Biochemist: The target is the spore protease YyaC from Bacillales.

Target sequence: MGLEPVRQKVKGDRLPEFFRYIRDQGIDAEHIVFVCIGTDRSTGDALGPLVGTFLREAGYGQVIGTLDAPCDASNLEQRLNEIPQGRIVVAIDACLGLSTSIGLFQVANHPLEPGKSVGRTLPPVGRFSIAAIVNADGPKQYWILQSTSLYRVMTMAREIAAAVRTVFPI

Starting nanobody, numbered sequentially along the chain: EVQLVESGGGLVQPGGSLTLSCAASGSTSSIPFMAWYRQAPGKKRELVAGIFRSGITIYMDSVKGRFTISRDNAKNSVYLQMNSLRAEDTAVYYCAADDIGPGLDEYWGQGTLVTVSS

Modelled complex:
């Protein structure tokens, strides 16, 4: 069951359905590690660290990537090597996409490729993934991420954290 | 039920300073995230600064180095020290509190007007 790839763009109010799908695979909260990828150096890249910080503040202990200890291109492989064997990684990152998709989440039962929008080659991350579409893709992607609304990024980060708390309460 | 009361707004000349205060009541526990938002006439509401219970902060780019957010966890109070004020900082400033609950419950104050004008 669940052998076919799941890939969907969803609104935030449907994020609990994705986490229920994960739970229905027999995965308990204690086995999940949230890998929240990004930096606070631009607002567009802060989505992951904000999610990680919200989850840590809510008491979740298996979180990699927060505002005060980001998981980014410079340390991603080291941070992934710290994960105990047998853990299920849910990767969370921001991305750029179609203007009609801003504010949506691409959820999948396969890894995401972090740093792709800025031309970096990094290893794929996660058994499951959420890519938050924080702004429209276009030329000068660094400037797009820099000018992305902090309010939008915060709103999207809250939606992910709330969905985790709904399905995997602690 | 959480209630938020802002104070400290007013009229100030460019380059001046103001301190905004917000007191939360109706909660017995420390609120995980508190923030200041602002909205100028005809503009979208924006997040100015936020502070987590742990003391971790985040700022919008245009206020970094000029504004400082702080909080008192025991009183569930949050403060915004605004220095080197500019005309573009003119807005109604709103205090917000977020318990990061499954219902996405967010509490808002009534707002306090800050006018930066010569």
């Amino acid at each position: 069951m669940g052998l076919e790839p799941v890939r969907q763009k969803v609104k935030g109010d449907r994020l609990p359905e994705f986490f229920r799908y994960i739970r229905d695979q027999g995965i308990d909260a204690e086995h999940i590690v949230f890998v929240c990828i990004g930096t606070d150096r631009s607002t567009g890249d802060a989505l992951g660290p904000l999610v990680g910080t919200f989850l840590r503040e809510a008491g979740y202990g298996q979180v990699i990537g927060t505002l005060d200890a980001p998981c980014d291109a410079s340390n991603l492989e080291q941070r992934l090597n710290e994960i105990p064997q047998g853990r299920i990684v849910v990767a969370i990152d921001a991305c750029l996409g179609l203007s009609t998709s801003i504010g949506l989440f691409q959820v999948a039962n396969h890894p995401l490729e972090p740093g792709k929008s800025v031309g970096r080659t990094l290893p794929p991350v996660g058994r499951f993934s959420i890519a938050a579409i924080v702004n429209a893709d276009g030329p000068k992607q660094y400037w797009i991420l820099q000018s992305t609304s902090l309010y939008r990024v915060m709103t999207m980060a809250r939606e992910i954290a709330a969905a985790v708390r709904t399905v995997f309460p602690i | 039920e959480v209630q938020l009361v802002e104070s400290g707004g007013g009229l100030v000349q460019p380059g001046g300073s103001l301190t905004l205060s917000c007191a939360a009541s109706g909660s017995t526990s420390s609120i995980p995230f508190m923030a200041w938002y602002r909205q100028a006439p005809g503009k979208k509401r924006e997040l100015v600064a936020g502070i987590f219970r742990s003391g971790i902060t985040i700022y919008m780019d245009s206020v970094k180095g000029r504004f400082t957010i702080s909080r008192d966890n025991a009183k569930n109070s949050v403060y915004l020290q605004m220095n080197s004020l500019r005309a573009e900082d003119t807005a109604v400033y709103y205090c917000a509190a977020d318990d990061i609950g499954p219902g996405l419950d967010e509490y808002w104050g009534q707002g306090t007007l800050v006018t930066v004008s010569s």

Structural biologist: All structures and outcomes here are computed predictions, untested by experiment.

Biochemist: With the starting nanobody as the template, what does p.Asp99Ala in CDR3 do?

Structural biologist: The modelled interaction gets much weaker. Asp99 hydrogen-bonds to target Arg165 through its backbone, and alanine keeps that bond, so the contacts don't explain the loss.

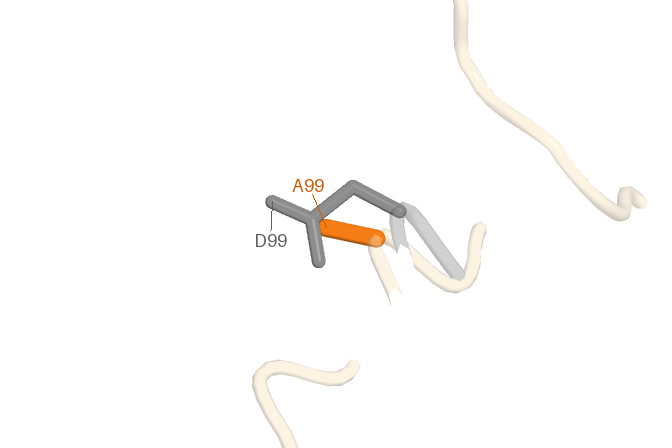
Close-up of p.Asp99Ala, old side chain gray and new orange, with no target residues (blue in these close-ups) near enough to draw. Dashes in these pictures mark polar contacts in a single prediction; some don't hold up in repeat predictions, and the text doesn't count them.

Biochemist: What about p.Ser30Gly + p.Asp99Glu?

Structural biologist: This design is predicted to bind far more weakly. Ser30 in CDR1 has no stable target contact, and Asp99 bonds through its backbone. The variant cannot be placed reliably, even though glutamate preserves the charge, and either substitution could be responsible.

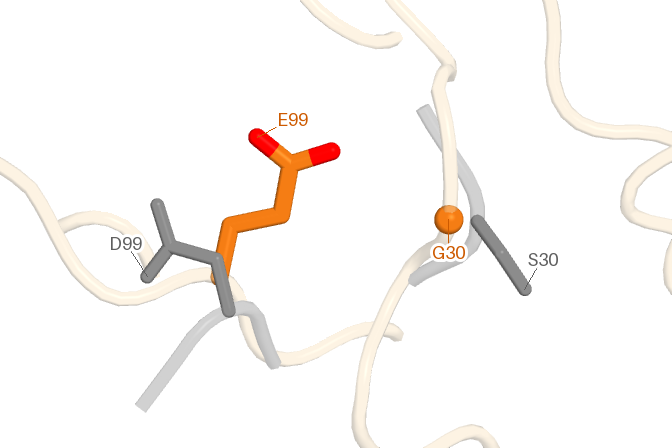
The binder sites of p.Ser30Gly + p.Asp99Glu.

Biochemist: And p.Ile58Tyr in CDR2?

Structural biologist: Predicted binding is much weaker. Ile58 rests against target Leu50 and Leu150, whereas tyrosine leaves the binding mode uncertain. This hydrophobic patch may poorly accommodate a larger side chain with a polar tip.

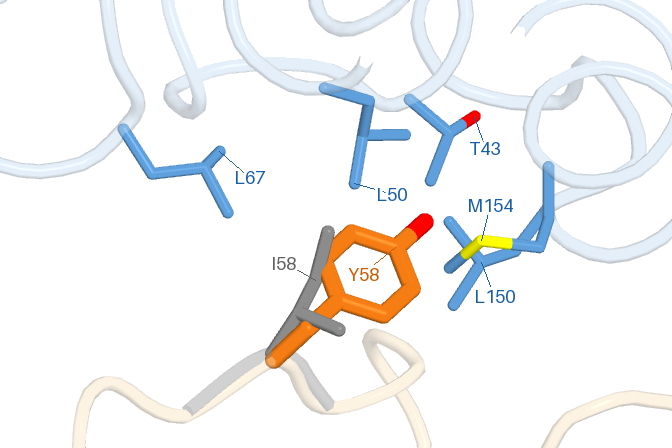
p.Ile58Tyr beside target Thr43, Leu50, Leu67, Leu150 and Met154.

Biochemist: How does p.Phe52Asn, in the same loop, fare?

Structural biologist: It greatly weakens the modelled interaction. The phenylalanine ring lies across target Leu50, Thr53, Phe54 and Glu57. With asparagine no dependable complex emerges, plausibly because a small polar amide cannot cover that helical surface as the ring does.

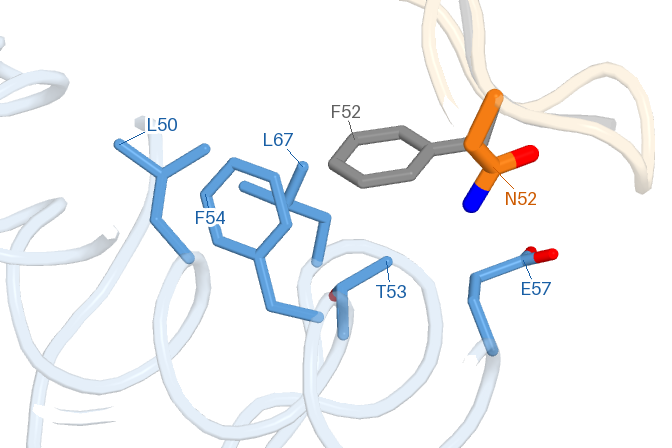
p.Phe52Asn with target Leu50, Thr53, Phe54, Glu57 and Leu67.

Biochemist: What happens with p.Ile58Gln + p.Glu106Leu?

Structural biologist: The design is expected to bind much more weakly, and its position on the target is unresolved. Glutamine brings a polar group to the leucine patch, while leucine cannot make the salt bridge between CDR3's Glu106 and target Arg158. Both are plausible costs, but their effects cannot be separated.

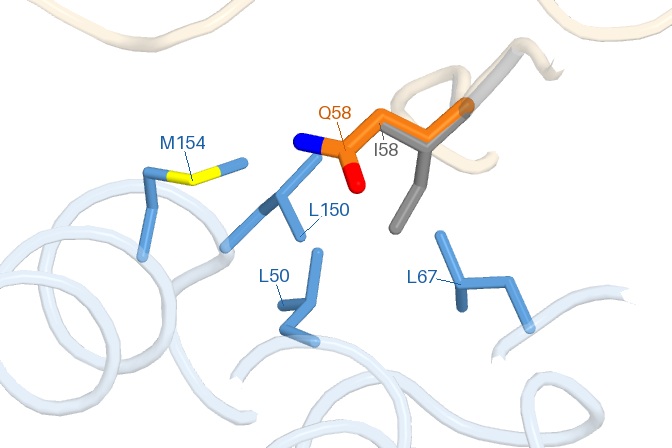
p.Ile58Gln near target Leu50, Leu67, Leu150 and Met154.

Biochemist: And p.Arg53His + p.Glu106Leu?

Structural biologist: Again the modelled interaction gets far weaker, with no trustworthy arrangement. Arg53 in CDR2 hydrogen-bonds to the backbone of target Glu57, which the shorter histidine may not reach. Losing the binder's charge at 106 is a suspect shared with the previous design, though neither isolates it.

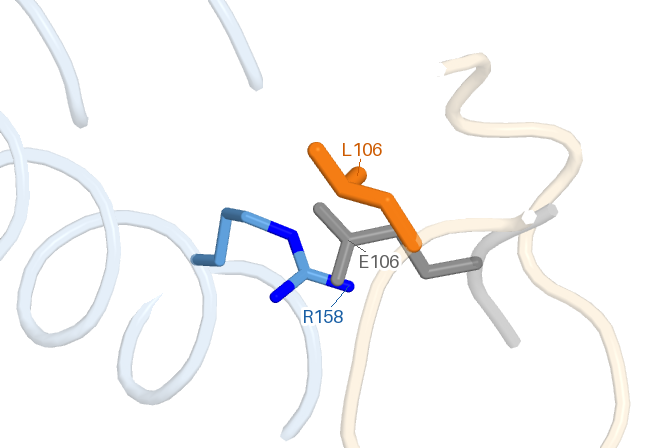
p.Glu106Leu next to target Arg158.

Biochemist: What does p.Asp99Leu + p.Ile100Leu do in CDR3?

Structural biologist: This design is predicted to bind far more tightly and becomes the template. Like isoleucine, Leu100 touches target Phe54 and bonds through its backbone to Arg165, but it also reaches target Glu57 and Ala58. Position 99 loses its backbone bond, and binder Phe52 loses contact with target Leu50. Leucine branches farther from the backbone than isoleucine, which may fit this surface better, although either substitution could contribute to the gain.

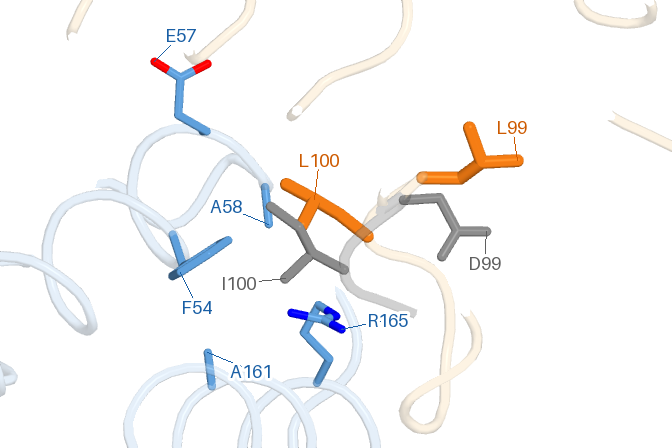
p.Asp99Leu + p.Ile100Leu with target Phe54, Glu57, Ala58, Ala161 and Arg165.

Biochemist: Further along that loop, how about p.Gly103His + p.Leu104Ile?

Structural biologist: Computed binding becomes much weaker. Gly103's backbone bond to target Arg165 disappears. Ile104 still sits against target Arg158, Glu159 and Ala162, but lacks leucine's backbone bond to Arg158. Replacing a flexible glycine and adding a beta-branched neighbour may reshape the loop, and a new backbone bond from binder Pro102 to target Thr166 apparently doesn't compensate.

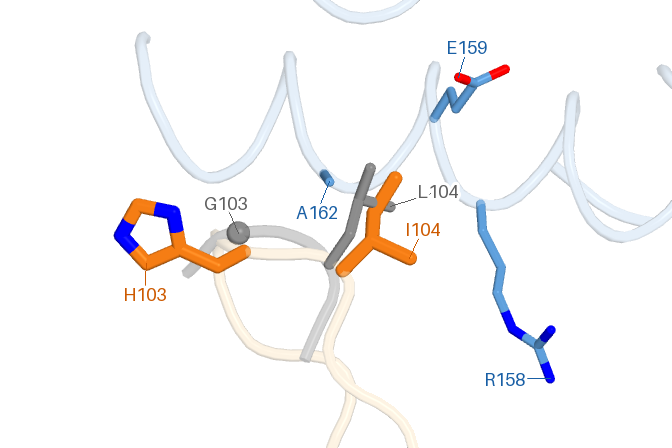
p.Gly103His + p.Leu104Ile beside target Arg158, Glu159 and Ala162.

Biochemist: What comes of p.Ile31Thr + p.Leu100Val?

Structural biologist: A much weaker modelled interaction. Neither residue at CDR1 position 31 engages the target consistently. Val100 keeps the contacts with target Phe54 and Arg165 but loses Glu57 and Ala58. That suggests leucine's reach matters, though an indirect effect from Thr31 remains possible.

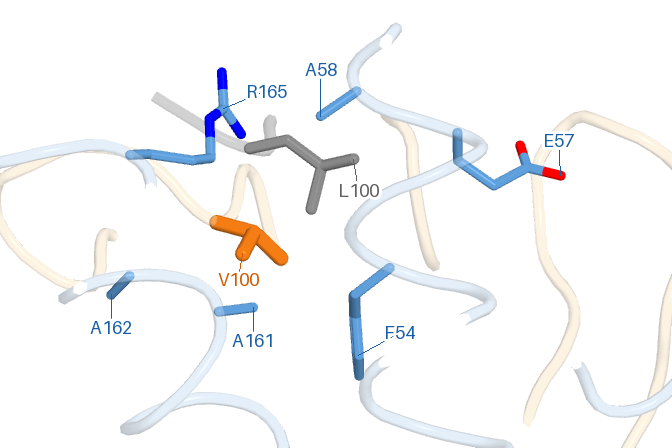
p.Leu100Val among target Phe54, Glu57, Ala58, Ala161, Ala162 and Arg165.

Biochemist: And p.Ser29Phe in CDR1?

Structural biologist: It is predicted to bind far more weakly. Ser29 has no lasting contact to lose, yet with phenylalanine the nanobody has no reliable placement. The contacts offer no explanation.

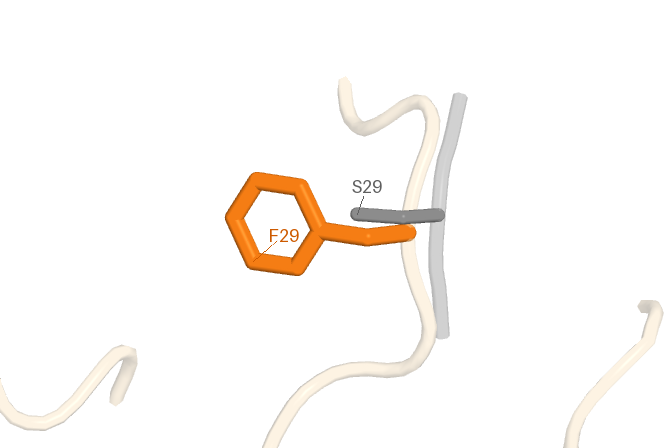
The binder site of p.Ser29Phe.

Biochemist: How does p.Arg53Ser + p.Leu100Ile compare with the template?

Structural biologist: Its modelled interaction is much weaker, and the geometry uncertain. In this template Arg53 only grazes target Glu57. Restoring isoleucine may forfeit Leu100's extra packing against target Glu57 and Ala58, but the serine could matter too.

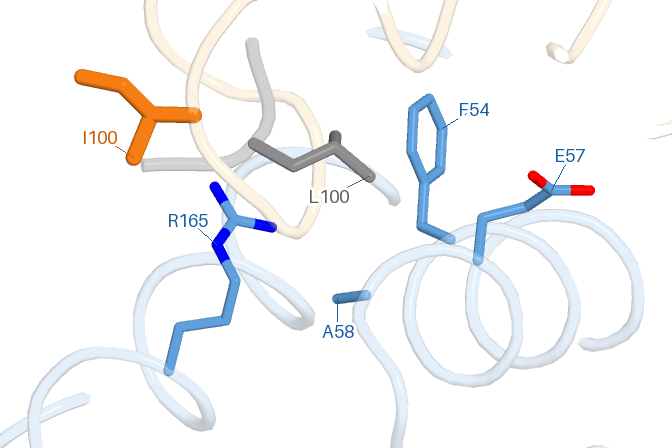
p.Leu100Ile with target Phe54, Glu57, Ala58 and Arg165.

Biochemist: What about p.Ser54Asp in CDR2?

Structural biologist: Predicted binding weakens sharply. Ser54 hydrogen-bonds to target Glu57, while the aspartate design yields no convincing complex. Placing a carboxylate beside that glutamate probably exchanges a hydrogen bond for charge repulsion.

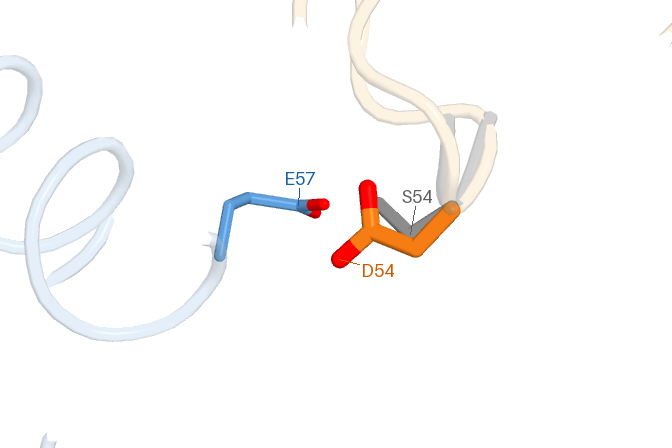
p.Ser54Asp next to target Glu57.

Biochemist: And p.Gly101Tyr in CDR3?

Structural biologist: The modelled interaction gets far weaker. Gly101 bonds through its backbone to target Arg165, whereas tyrosine finds no steady partner. The nanobody shifts, with Leu100 losing target Glu57 and Leu104 losing its packing against target Arg158 and Glu159. The loop may need glycine's small size or flexibility here.

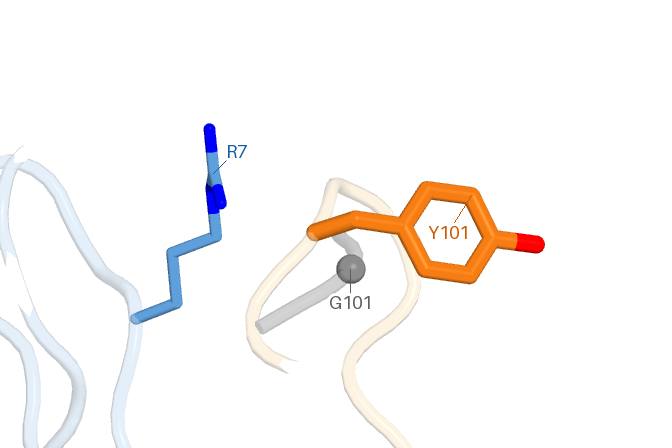
p.Gly101Tyr with target Arg7.

Biochemist: What does p.Thr57Asn in CDR2 do?

Structural biologist: The modelled interaction gets stronger, and this design becomes the template. Threonine and asparagine both merely brush target Leu67, so the contacts don't account for the gain.

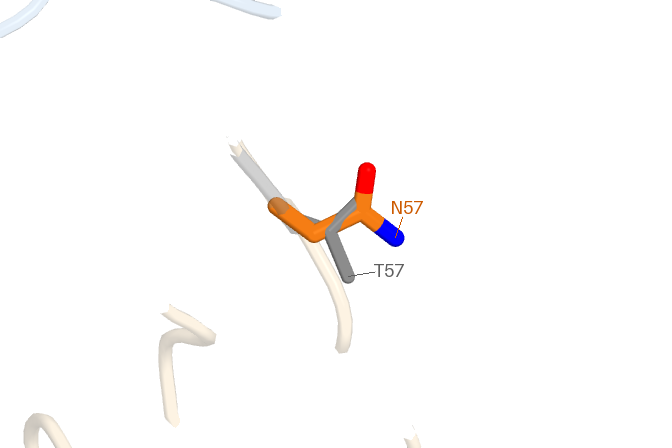
The binder site of p.Thr57Asn.

Biochemist: How about p.Arg53Lys + p.Leu104Ile?

Structural biologist: That design is predicted to bind much more weakly, with no well-defined placement. Lysine preserves the charge of Arg53, which hardly meets target Glu57. Leu104 lies against target Arg158, Glu159 and Ala162 and makes a backbone bond to Arg158. The earlier Ile104 design lacks that bond, so beta branching may be unfavorable here, but both designs carry another substitution.

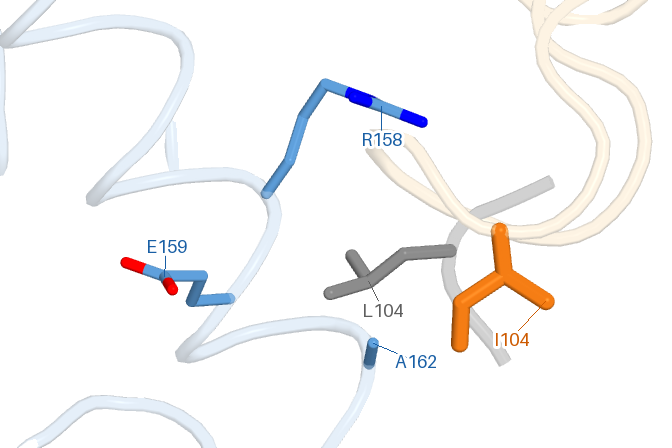
p.Leu104Ile beside target Arg158, Glu159 and Ala162.

Biochemist: And p.Phe33Trp + p.Asp105Trp?

Structural biologist: Expected binding is far weaker. In CDR1, Trp33 contacts target Phe54 and Met154 just as phenylalanine does, and CDR3 position 105 only skims target Arg158 either way. The losses lie elsewhere: binder Ile58 leaves target Leu67, and Leu104 loses its backbone bond to target Arg158. One or both bulky rings may nudge the loops out of position.

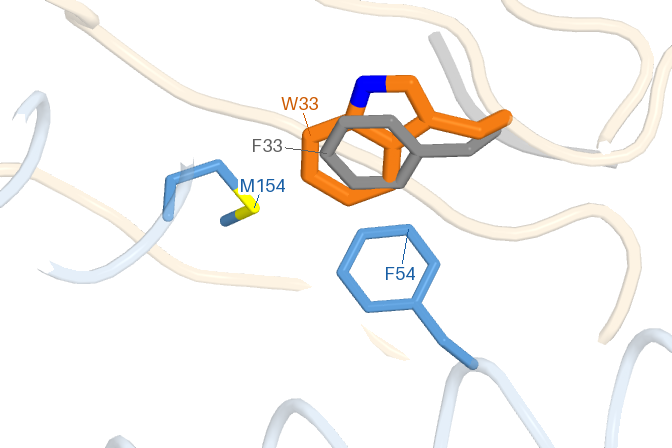
p.Phe33Trp against target Phe54 and Met154.

Biochemist: Which design is best overall?

Structural biologist: The one carrying p.Thr57Asn + p.Asp99Leu + p.Ile100Leu. It is predicted to bind far more tightly than the starting nanobody, with a confidently modelled interface.

Final sequence: EVQLVESGGGLVQPGGSLTLSCAASGSTSSIPFMAWYRQAPGKKRELVAGIFRSGINIYMDSVKGRFTISRDNAKNSVYLQMNSLRAEDTAVYYCAADLLGPGLDEYWGQGTLVTVSS

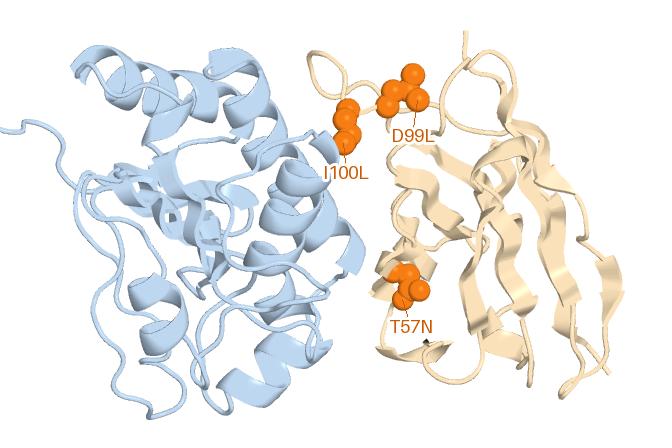
The whole final complex, target pale blue and binder pale orange, with side chains that differ from the start as orange spheres.

Biochemist: So what does this target want from a binder?

Structural biologist: The predictions favor hydrophobic coverage of its helices. Binder Phe33 and Phe52 meet target Phe54, while Ile58 covers target Leu50, Leu67 and Leu150. Single substitutions support keeping the ring at 52 and an aliphatic side chain at 58. Framework Tyr37 and Leu47 contact target Tyr151, and binder Ile56 contacts target Thr53, Leu67 and Asp68, though no design varies these positions.

In CDR3, the predictions favor leucines at 100 and 104 and glycines at 101 and 103, a combination that presents the backbone to target Arg165 and Arg158. Of these, only Gly101 is examined alone. Polar partners complete the interface: binder Ser54 hydrogen-bonds to target Glu57, and the acidic Asp98 and Glu106 pair with target Arg158. Binder Asn57 helps for no evident reason.

The predictions argue against a negative charge at binder position 54, a small polar residue at 52, polar-tipped side chains at 58, bulk at 101 and, more tentatively, beta branching at 100 or 104. They also disfavor Phe29 and Ala99 in the binder, so a side chain without a target contact is not necessarily free to change.